The target is a DUF6415 family natural product biosynthesis protein from Streptomyces.

Target sequence: MQDVAIALGLADMAPTGPTTRDVITRLRAHIEASLDGADRFVLTVPRTAHRRYIVSETIQHARSLIAAPVDQGDPAARLRLLAKAADHLSQYAQAYSIRRDGL

Starting antibody Fv, numbered sequentially along each chain: VH: QVQLVESGGGSVQPGRSLRLSCEASGFTFSDNDMHWVRQPPGKGLEWVSSISKEPFITAYADSVKGRFTISRDNARNSLYLQMNSLRLEDTAFYYCAKEMILDDFYDEVIDYWGQGTLVTVSS VL: QSVLTQPPSASGTPGQRVTISCSGSSSNIGAGDIYWYQQLPGTAPKLLIYRDDERPSGVPDRFSGSRSGTSASLAISGLRSEDEADYYCAAETSSSTQPGVFGTGTKVTVL

Structure prediction before any mutation:
Amino acid sequence: MQDVAIALGLADMAPTGPTTRDVITRLRAHIEASLDGADRFVLTVPRTAHRRYIVSETIQHARSLIAAPVDQGDPAARLRLLAKAADHLSQYAQAYSIRRDGL
Amino acid sequence: QVQLVESGGGSVQPGRSLRLSCEASGFTFSDNDMHWVRQPPGKGLEWVSSISKEPFITAYADSVKGRFTISRDNARNSLYLQMNSLRLEDTAFYYCAKEMILDDFYDEVIDYWGQGTLVTVSS
Amino acid sequence: QSVLTQPPSASGTPGQRVTISCSGSSSNIGAGDIYWYQQLPGTAPKLLIYRDDERPSGVPDRFSGSRSGTSASLAISGLRSEDEADYYCAAETSSSTQPGVFGTGTKVTVL
Repeated sequence: MQDVAIALGLADMAPTGPTTRDVITRLRAHIEASLDGADRFVLTVPRTAHRRYIVSETIQHARSLIAAPVDQGDPAARLRLLAKAADHLSQYAQAYSIRRDGL
Repeated sequence: QVQLVESGGGSVQPGRSLRLSCEASGFTFSDNDMHWVRQPPGKGLEWVSSISKEPFITAYADSVKGRFTISRDNARNSLYLQMNSLRLEDTAFYYCAKEMILDDFYDEVIDYWGQGTLVTVSS
Repeated sequence: QSVLTQPPSASGTPGQRVTISCSGSSSNIGAGDIYWYQQLPGTAPKLLIYRDDERPSGVPDRFSGSRSGTSASLAISGLRSEDEADYYCAAETSSSTQPGVFGTGTKVTVL
């Protein structure tokens, strides 16, 4: 995830301006593209209610982040939150794809 | 080379508060879920609280819920436990512990523990 | 707070095989993975077994884990004096408010 690394680097440099907005927009798009696979992954978590709860809450947090306006809040905090959410959801979607292929 | 060093234990009367700290090194702290586990002297282990990596989802044992607050500061590689309204049964060694990173995200395996800090609650 | 039940003690002579049982329920051992920890006197616990029977790097293969229904077992083959310690099982739970539960602990003595 090149955009995740870019976002974390930008967040350390007091980010503003069009580059920051562009990275935020791309991270929101990555999250949106991963939502279906992440939701399906939750359904495959086979054992503990607590792990399923953690994954479900992580996805819900990501939904809240992309529902907020692009300009809302501190850009550094927003970049970090969006980057972590995008990273987590892509990992969940990838985990679902691996399990489906193993069926 | 993983190190977890707890501090902030001590002796207090019931109803008082303590704040435990844990300083971490030798691993990427921000990528790890973290836990507090306690052990009354001469007795077994009891899970107390957990906090995930971002977005920092917390969980608490029923016996401490509403009284204890777990938090973390990734910039300082530190984990905290604020313990309010302490009771006699809270007397224990308190361990800071890290979760193993697993690529499938199914398990919550604790793989490293600190040496513990003693909390004594007595009249 | 639920606990997993272990015998309070077990013993053997050097070279023997010692087994430690861990008894739970459908809401813990029956619902999630099993872990085992070794706690040497005066030290922090150390992970021995995860996912029922897997060993972390550096744990010798004379430590083995198994599961049967709502029970688990740790076996120590070729018992050595350095194996004298407390041993705890742990399991994930089906509870959204408790990720894990520990056993009552077993003190292993090497005779």

All structures and binding outcomes here are computed predictions, not measurements.

Problem. How is a candidate combining VH Ile57→Met, VH Asp107→Trp and VL Ser95→Tyr predicted to fare against the starting design, our first baseline?

Solution. It fares far worse. In the baseline, VH Ile57 in CDR-H2 rests against the target's helical Tyr53, Ile54 and Glu57, while VH Asp107 grazes target Arg51 and VL Ser95 grazes target Ala49 and His50. The candidate has no reliable pose. The larger aromatics may crowd the interface, but no single substitution can be blamed.

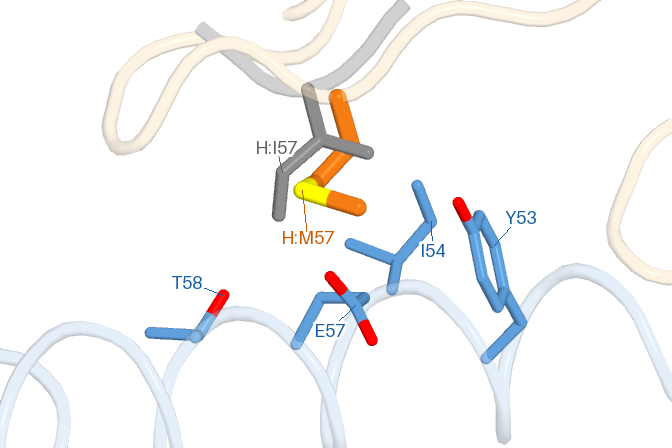
VH Ile57→Met, overlaid on the baseline's pose near target Tyr53, Ile54, Glu57 and Thr58, with the old side chain gray, the new one orange and the target blue. Throughout, dashed lines are the polar contacts of just the one model drawn; some don't hold up in repeat predictions, and the text doesn't count them.

Problem. What is the predicted binding outcome of VH Asp33→Gln?

Solution. A reduction. VH Asp33 in CDR-H1 has no consistent target contact, and the candidate cannot be placed with confidence, so contacts do not explain the loss. The negative charge may matter near target Arg51.

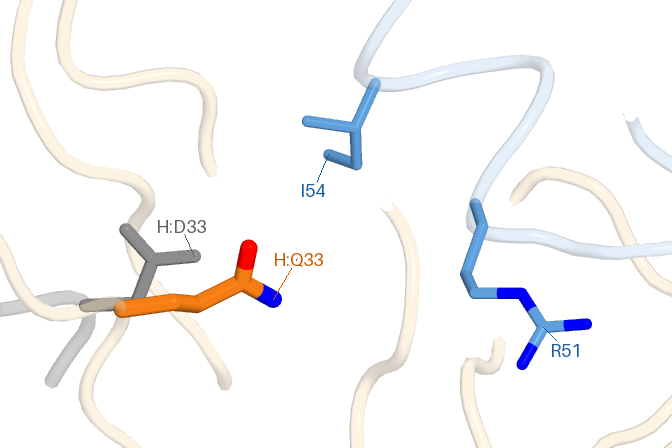
VH Asp33→Gln with target Arg51 and Ile54.

Problem. Would dropping the candidate with VL Ser94→Ile, Ser95→Arg and Ser96→Trp mean missing a better predicted binder?

Solution. No, predicted binding declines sharply. Among these CDR-L3 serines, Ser94 makes no lasting contact, Ser95 skims target Ala49 and His50, and Ser96 skims target His50 and Tyr53. No dependable pose emerges, perhaps because the loop cannot take so much bulk at once.

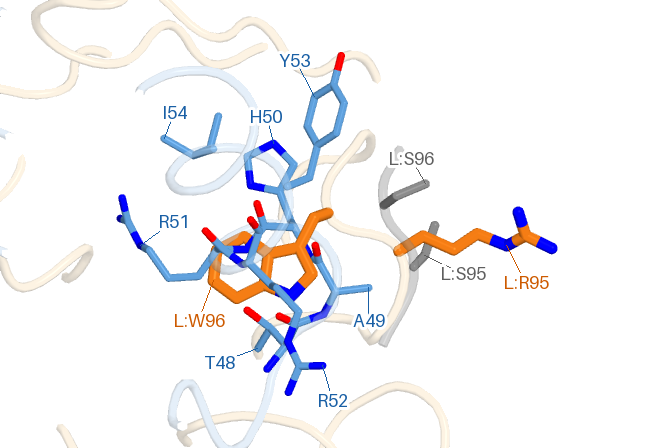
VL Ser96→Trp and Ser95→Arg, overlaid on the baseline's pose beside target Thr48 through Ile54.

Problem. Characterise the predicted binding outcome of VH Ile57→Phe.

Solution. Greatly impaired binding. Isoleucine fits against target Tyr53, Ile54 and Glu57, whereas phenylalanine leaves the pose uncertain. Both are hydrophobic, so shape probably matters: a broad, rigid ring may not fit where a compact, branched side chain does.

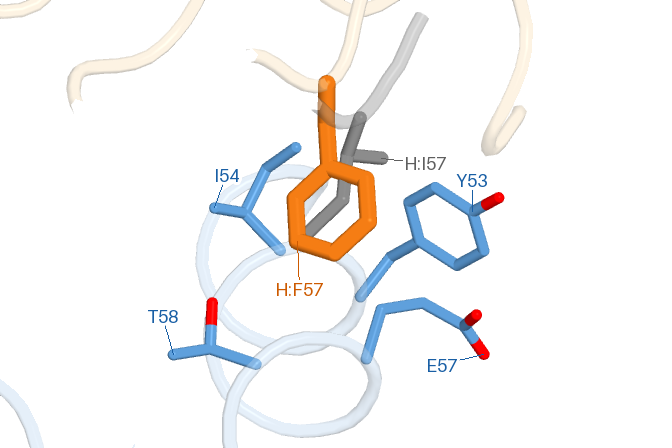
VH Ile57→Phe with target Tyr53, Ile54, Glu57 and Thr58.

Problem. Does VH Glu108→Thr strengthen predicted binding?

Solution. Yes, it does. Glutamate at this CDR-H3 position lies against target Arg51 and forms a salt bridge with it. Threonine keeps the packing without the charge, and VH Tyr106 gains a hydrogen bond to the backbone of target Ala95. The shorter side chain may let this particular loop settle better. This candidate becomes the baseline.

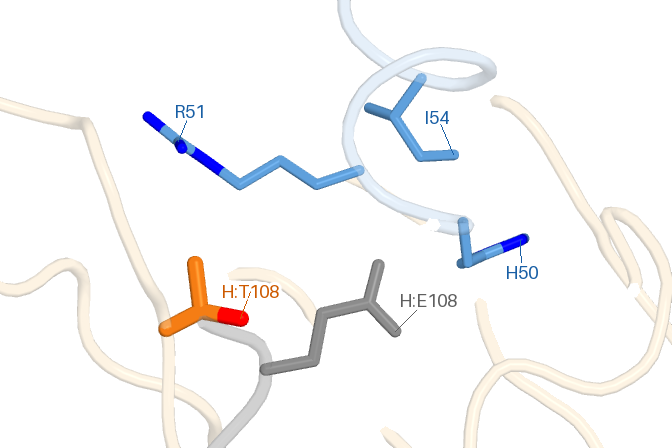
VH Glu108→Thr with target His50, Arg51 and Ile54.

Problem. How is a candidate with VH Glu99→Gly, VH Thr108→Glu and VL Asp33→Val expected to compare with the baseline?

Solution. It fares far worse. VH Thr108 touches target Arg51, while VH Glu99 and VL Asp33 have no regular target partner. The candidate's placement is unreliable. Undoing the previous gain may contribute, as may removing acids that could support the loops, but the effects cannot be separated.

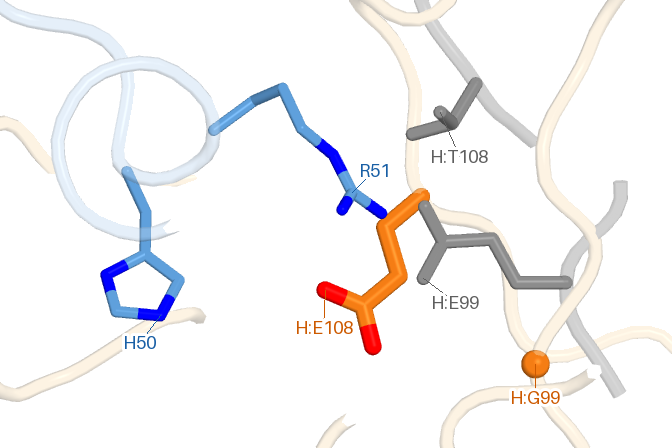
VH Thr108→Glu and Glu99→Gly with target His50 and Arg51.

Problem. What outcome is predicted for VH Glu54→Leu?

Solution. No meaningful shift. In CDR-H2, glutamate leans on target Leu81 and Lys84 and has a backbone hydrogen bond with target His88. Leucine loses that bond but keeps the packing and reaches target His61, suggesting that the charge is dispensable. Elsewhere, VH Asp107 and VL Glu92 gain salt bridges to target Arg51 and VH Tyr106 meets target Val45, while VH Phe105 loses its backbone bond with Arg51. Glu54 stays.

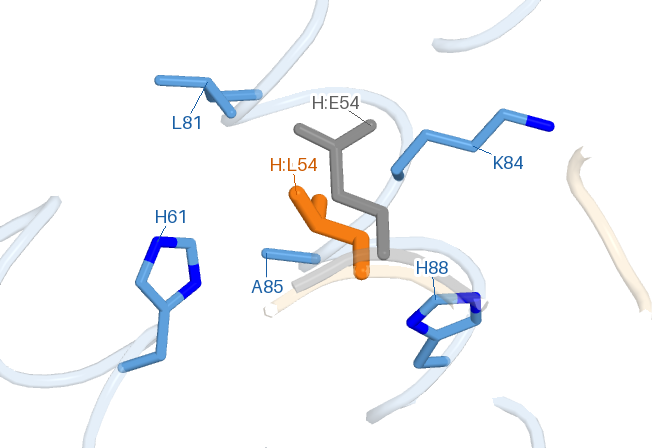
VH Glu54→Leu with target His61, Leu81, Lys84 and His88.

Problem. If we set VH Phe105→Tyr aside, are we passing over a better predicted binder?

Solution. No, it is expected to bind about the same. This CDR-H3 phenylalanine sits against target Gln91 and Ala95, with a backbone hydrogen bond to target Arg51. Tyrosine contacts target Phe41 and Ala95 instead, while neighbouring VH Tyr106 loses its Phe41 contact and its bond to Ala95. The rings seem to redistribute contacts without net benefit, and Phe105 stays.

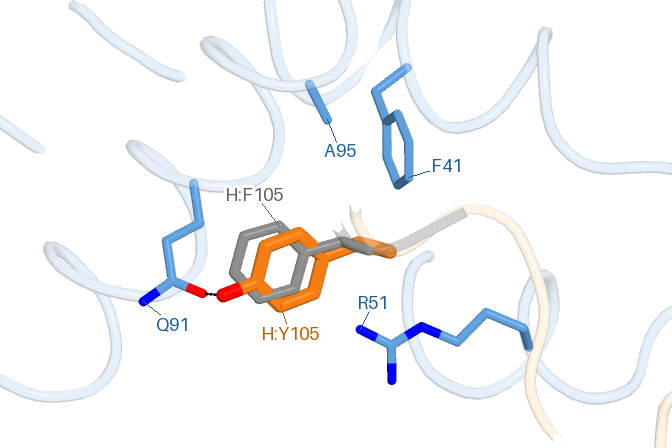
VH Phe105→Tyr with target Phe41, Arg51, Gln91 and Ala95.

Problem. Characterise the computed effect of VH Glu54→Gly on binding.

Solution. Severely impaired binding, with no trustworthy pose. Glycine has no side chain to lay against target Leu81 and Lys84, and its flexibility may unsettle the backbone that bonds with target His88. Since leucine is tolerated, the position seems to need substance more than charge.

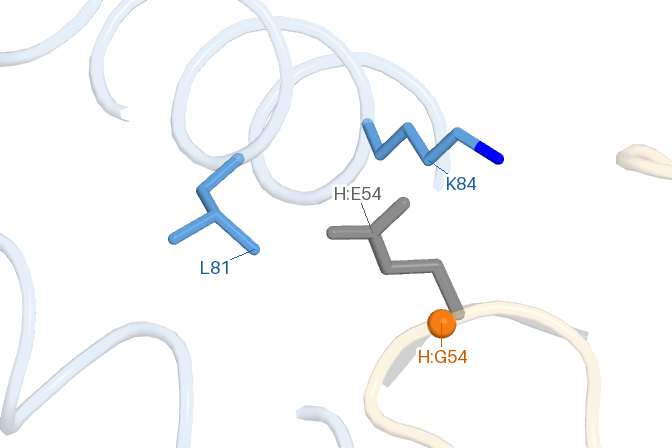
VH Glu54→Gly with target Leu81 and Lys84.

Problem. Do VH Ile57→Asp, VH Asp104→Phe and VL Ala31→Pro together strengthen predicted binding?

Solution. No, it becomes much weaker, and the pose is unresolved. In the baseline, VH Asp104 has no stable contact and VL Ala31 only brushes target Thr48. Aspartate at VH 57 would replace hydrophobic packing on target Tyr53 and Ile54 with a negative charge beside target Glu57. That is a plausible cause, though it is not isolated.

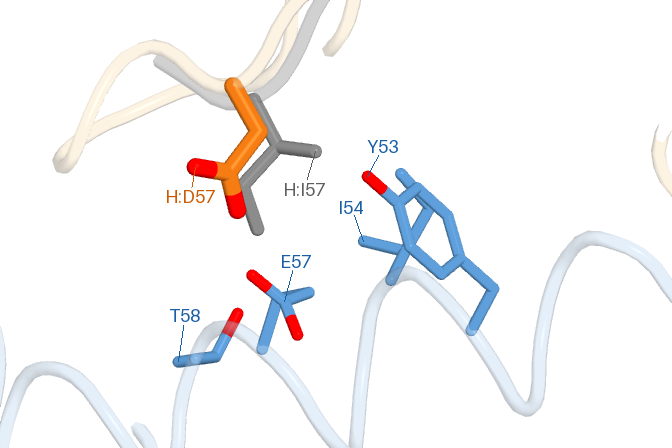
VH Ile57→Asp, overlaid on the baseline's pose near target Tyr53, Ile54, Glu57 and Thr58.

Problem. How does the combination of VH Asp33→Tyr, VL Thr93→Ser and VL Ser96→Ile fare in the prediction?

Solution. Far worse than the baseline. There, VH Asp33 grazes target Ile54 and VL Thr93 grazes target Thr48 and Ala49. VL Ser96 nestles against target Tyr53 and has a backbone hydrogen bond with target His50. The candidate finds no convincing pose. Enlarging VL Ser96 or replacing VH Asp33 could each be responsible, as both positions figure in earlier losses.

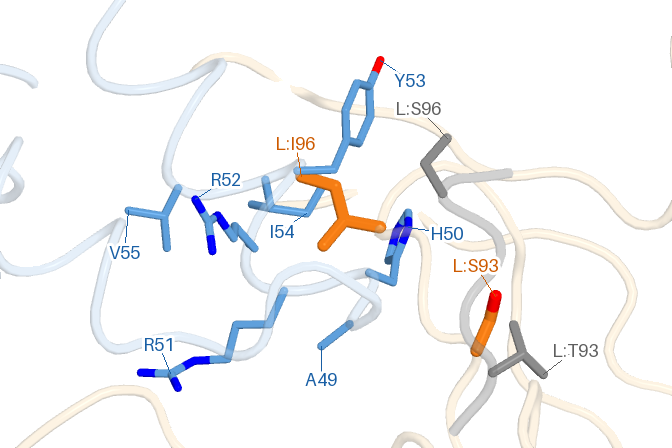
VL Ser96→Ile and Thr93→Ser, overlaid on the baseline's pose beside target Ala49 through Val55.

Problem. What is the expected outcome of VH Asp104→His, VH Tyr106→Arg and VL Ser94→Arg?

Solution. An improvement. Like the tyrosine, VH Arg106 contacts target Phe41 and Arg99 and bonds to the backbone of target Ala95. It loses a backbone bond with target Arg51 but adds packing on target Val45 and a hydrogen bond to target Thr44, despite the like charge of Arg99 nearby. VH His104 now lightly touches target Phe41 and Ala95, and VL Arg94 extends serine's faint contact with target Thr48 to Arg47.

Elsewhere, VH Asp33 gains a salt bridge to target Arg51, VH Thr58 a backbone bond with target Tyr53, and VL Glu92 a hydrogen bond to target Thr48. The credit cannot be divided here, and all three substitutions enter the baseline.

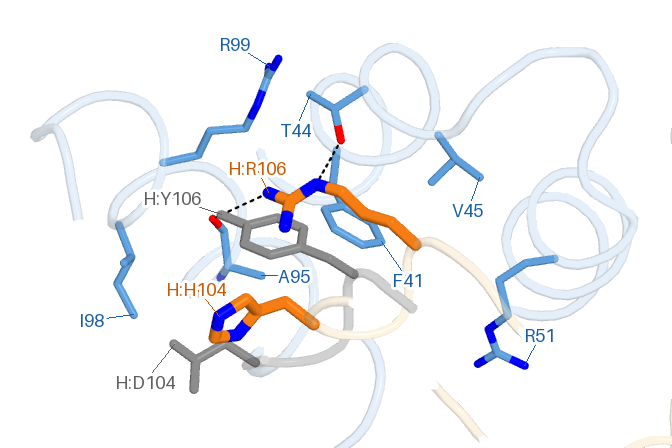
VH Tyr106→Arg and Asp104→His with target Phe41, Thr44, Val45, Arg51, Ala95 and Arg99.

Problem. Would discarding the reversion VH Arg106→Tyr cost us a better predicted binder?

Solution. No, the prediction is about the same. Tyrosine keeps the packing on target Phe41, Val45 and Arg99, adds target Pro46 and Arg51, and hydrogen-bonds to Arg99. It relieves the like-charge pairing but gives up the bonds to target Thr44 and Ala95. These changes appear to balance in this background, and Arg106 stays.

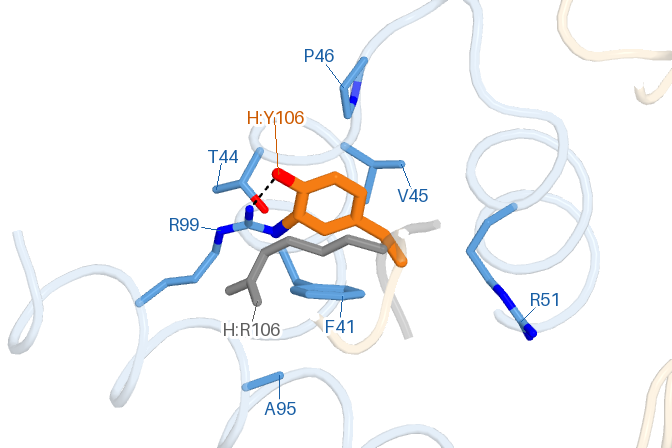
VH Arg106→Tyr with target Phe41, Thr44, Val45, Pro46, Arg51, Ala95 and Arg99.

Problem. Characterise the predicted outcome of VH His104→Asp.

Solution. Improved binding. Histidine only brushes target Phe41 and Ala95, and aspartate makes no persistent contact, so the benefit is probably indirect. VH Ile101 now meets target Arg51 and VH Phe105 settles against target Tyr92 and Ala95, although VH Asp33 loses its salt bridge. Aspartate may favor a better CDR-H3 shape or offset nearby positive charge. It joins the baseline.

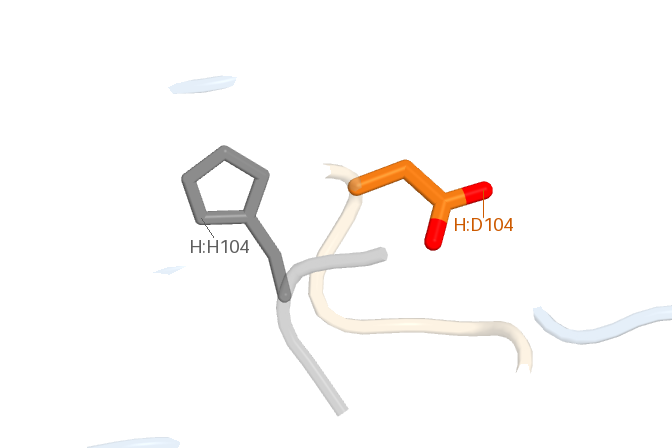
VH His104→Asp, with no target residue near enough to be drawn.

Problem. With VH Asp104 restored, does VH Arg106→Tyr strengthen predicted binding?

Solution. No, it weakens it. Arginine lies along target Phe41, Thr44, Val45 and Arg99. Tyrosine trades Thr44 for Pro46 and Arg51, this time without a hydrogen bond to Arg99. VH Ile101 and Thr108 also lose their hold on target Arg51, and VH Phe105 leaves target Tyr92. The same substitution is neutral alongside His104, so arginine's advantage seems to depend on the surrounding loop.

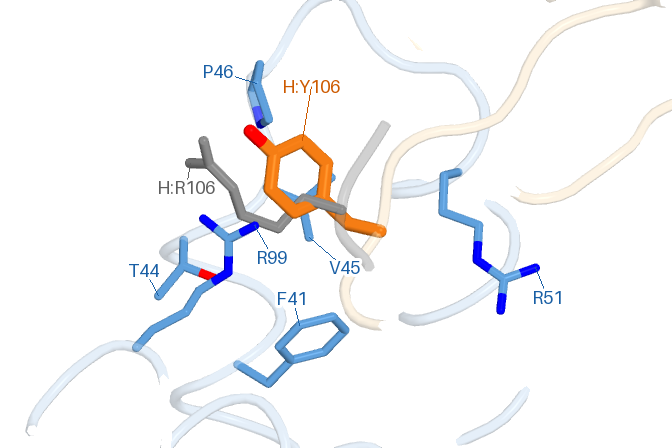
VH Arg106→Tyr with target Phe41, Thr44, Val45, Pro46, Arg51 and Arg99.

Problem. How is VH Thr108→Glu alone predicted to compare with the baseline?

Solution. It fares about equally. Where threonine simply packs against target Arg51, glutamate adds a salt bridge, contact with target His50 and hydrogen bonds to the backbone of both. VH Asp33 and Glu99 also pair with Arg51, and VH Asp103 with target Arg99. However, VH Phe105 loses its backbone bond with Arg51 and its contact with target Ala95, which may cancel the gains. Threonine's earlier advantage apparently depends on context, but it stays.

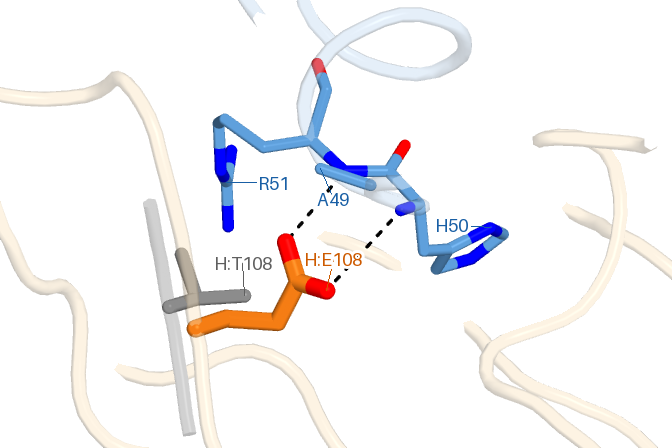
VH Thr108→Glu with target Ala49, His50 and Arg51.

Problem. What binding outcome is computed for VH Ala59→Thr?

Solution. No real change. The larger threonine turns this CDR-H2 position's glancing contact with target His50 and Tyr53 into firmer packing. Meanwhile, VL Arg94 moves against target Thr48 and VL Glu92 loses its packing and hydrogen bond there. The exchange looks even, and Ala59 stays.

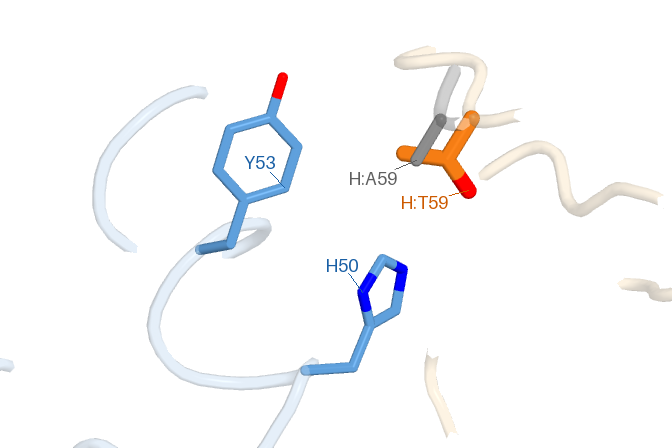
VH Ala59→Thr with target His50 and Tyr53.

The best design carries VH Glu108→Thr, VH Tyr106→Arg and VL Ser94→Arg. It is predicted to bind far better than the starting design, with moderate confidence in the modelled interface.

Final sequence: VH: QVQLVESGGGSVQPGRSLRLSCEASGFTFSDNDMHWVRQPPGKGLEWVSSISKEPFITAYADSVKGRFTISRDNARNSLYLQMNSLRLEDTAFYYCAKEMILDDFRDTVIDYWGQGTLVTVSS VL: QSVLTQPPSASGTPGQRVTISCSGSSSNIGAGDIYWYQQLPGTAPKLLIYRDDERPSGVPDRFSGSRSGTSASLAISGLRSEDEADYYCAAETRSSTQPGVFGTGTKVTVL

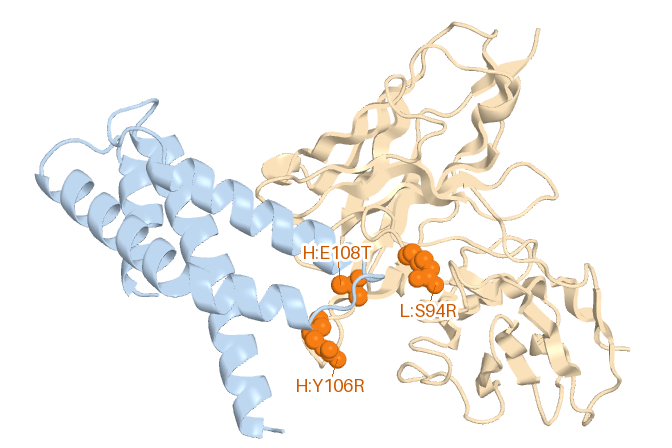
The final complex, with the target pale blue, the binder pale orange and side chains that differ from the start as orange spheres.

The predictions favor a binder that covers the target's helices and the loop beside them. In CDR-H2, they favor a compact hydrophobe, VH Ile57, against target Tyr53, Ile54 and Glu57, and a substantial side chain at VH 54, glutamate or leucine, against target Lys84. VH Lys53 on target His88 and VH Pro55 on target Thr58 and His61 support this patch, though neither is varied.

In CDR-H3, they favor an aromatic at VH 105 near target Phe41 and Ala95, and Arg106, paired with Asp104, along target Phe41, Thr44, Val45 and Arg99. VH Ile101 and Thr108 pack against target Arg51, where extra salt bridges bring no predicted gain. In CDR-L3, VL Glu92, Ser96, Thr97 and Pro99 engage target Thr48, His50 and Tyr53, while the contribution of VL Arg94 is never isolated.

The predictions argue against phenylalanine at VH 57, glycine at VH 54, glutamine at VH 33 and histidine at VH 104. Less certainly, since the evidence comes from combined substitutions, they also disfavor an acid at VH 57 and bulky residues at VL 95 and 96.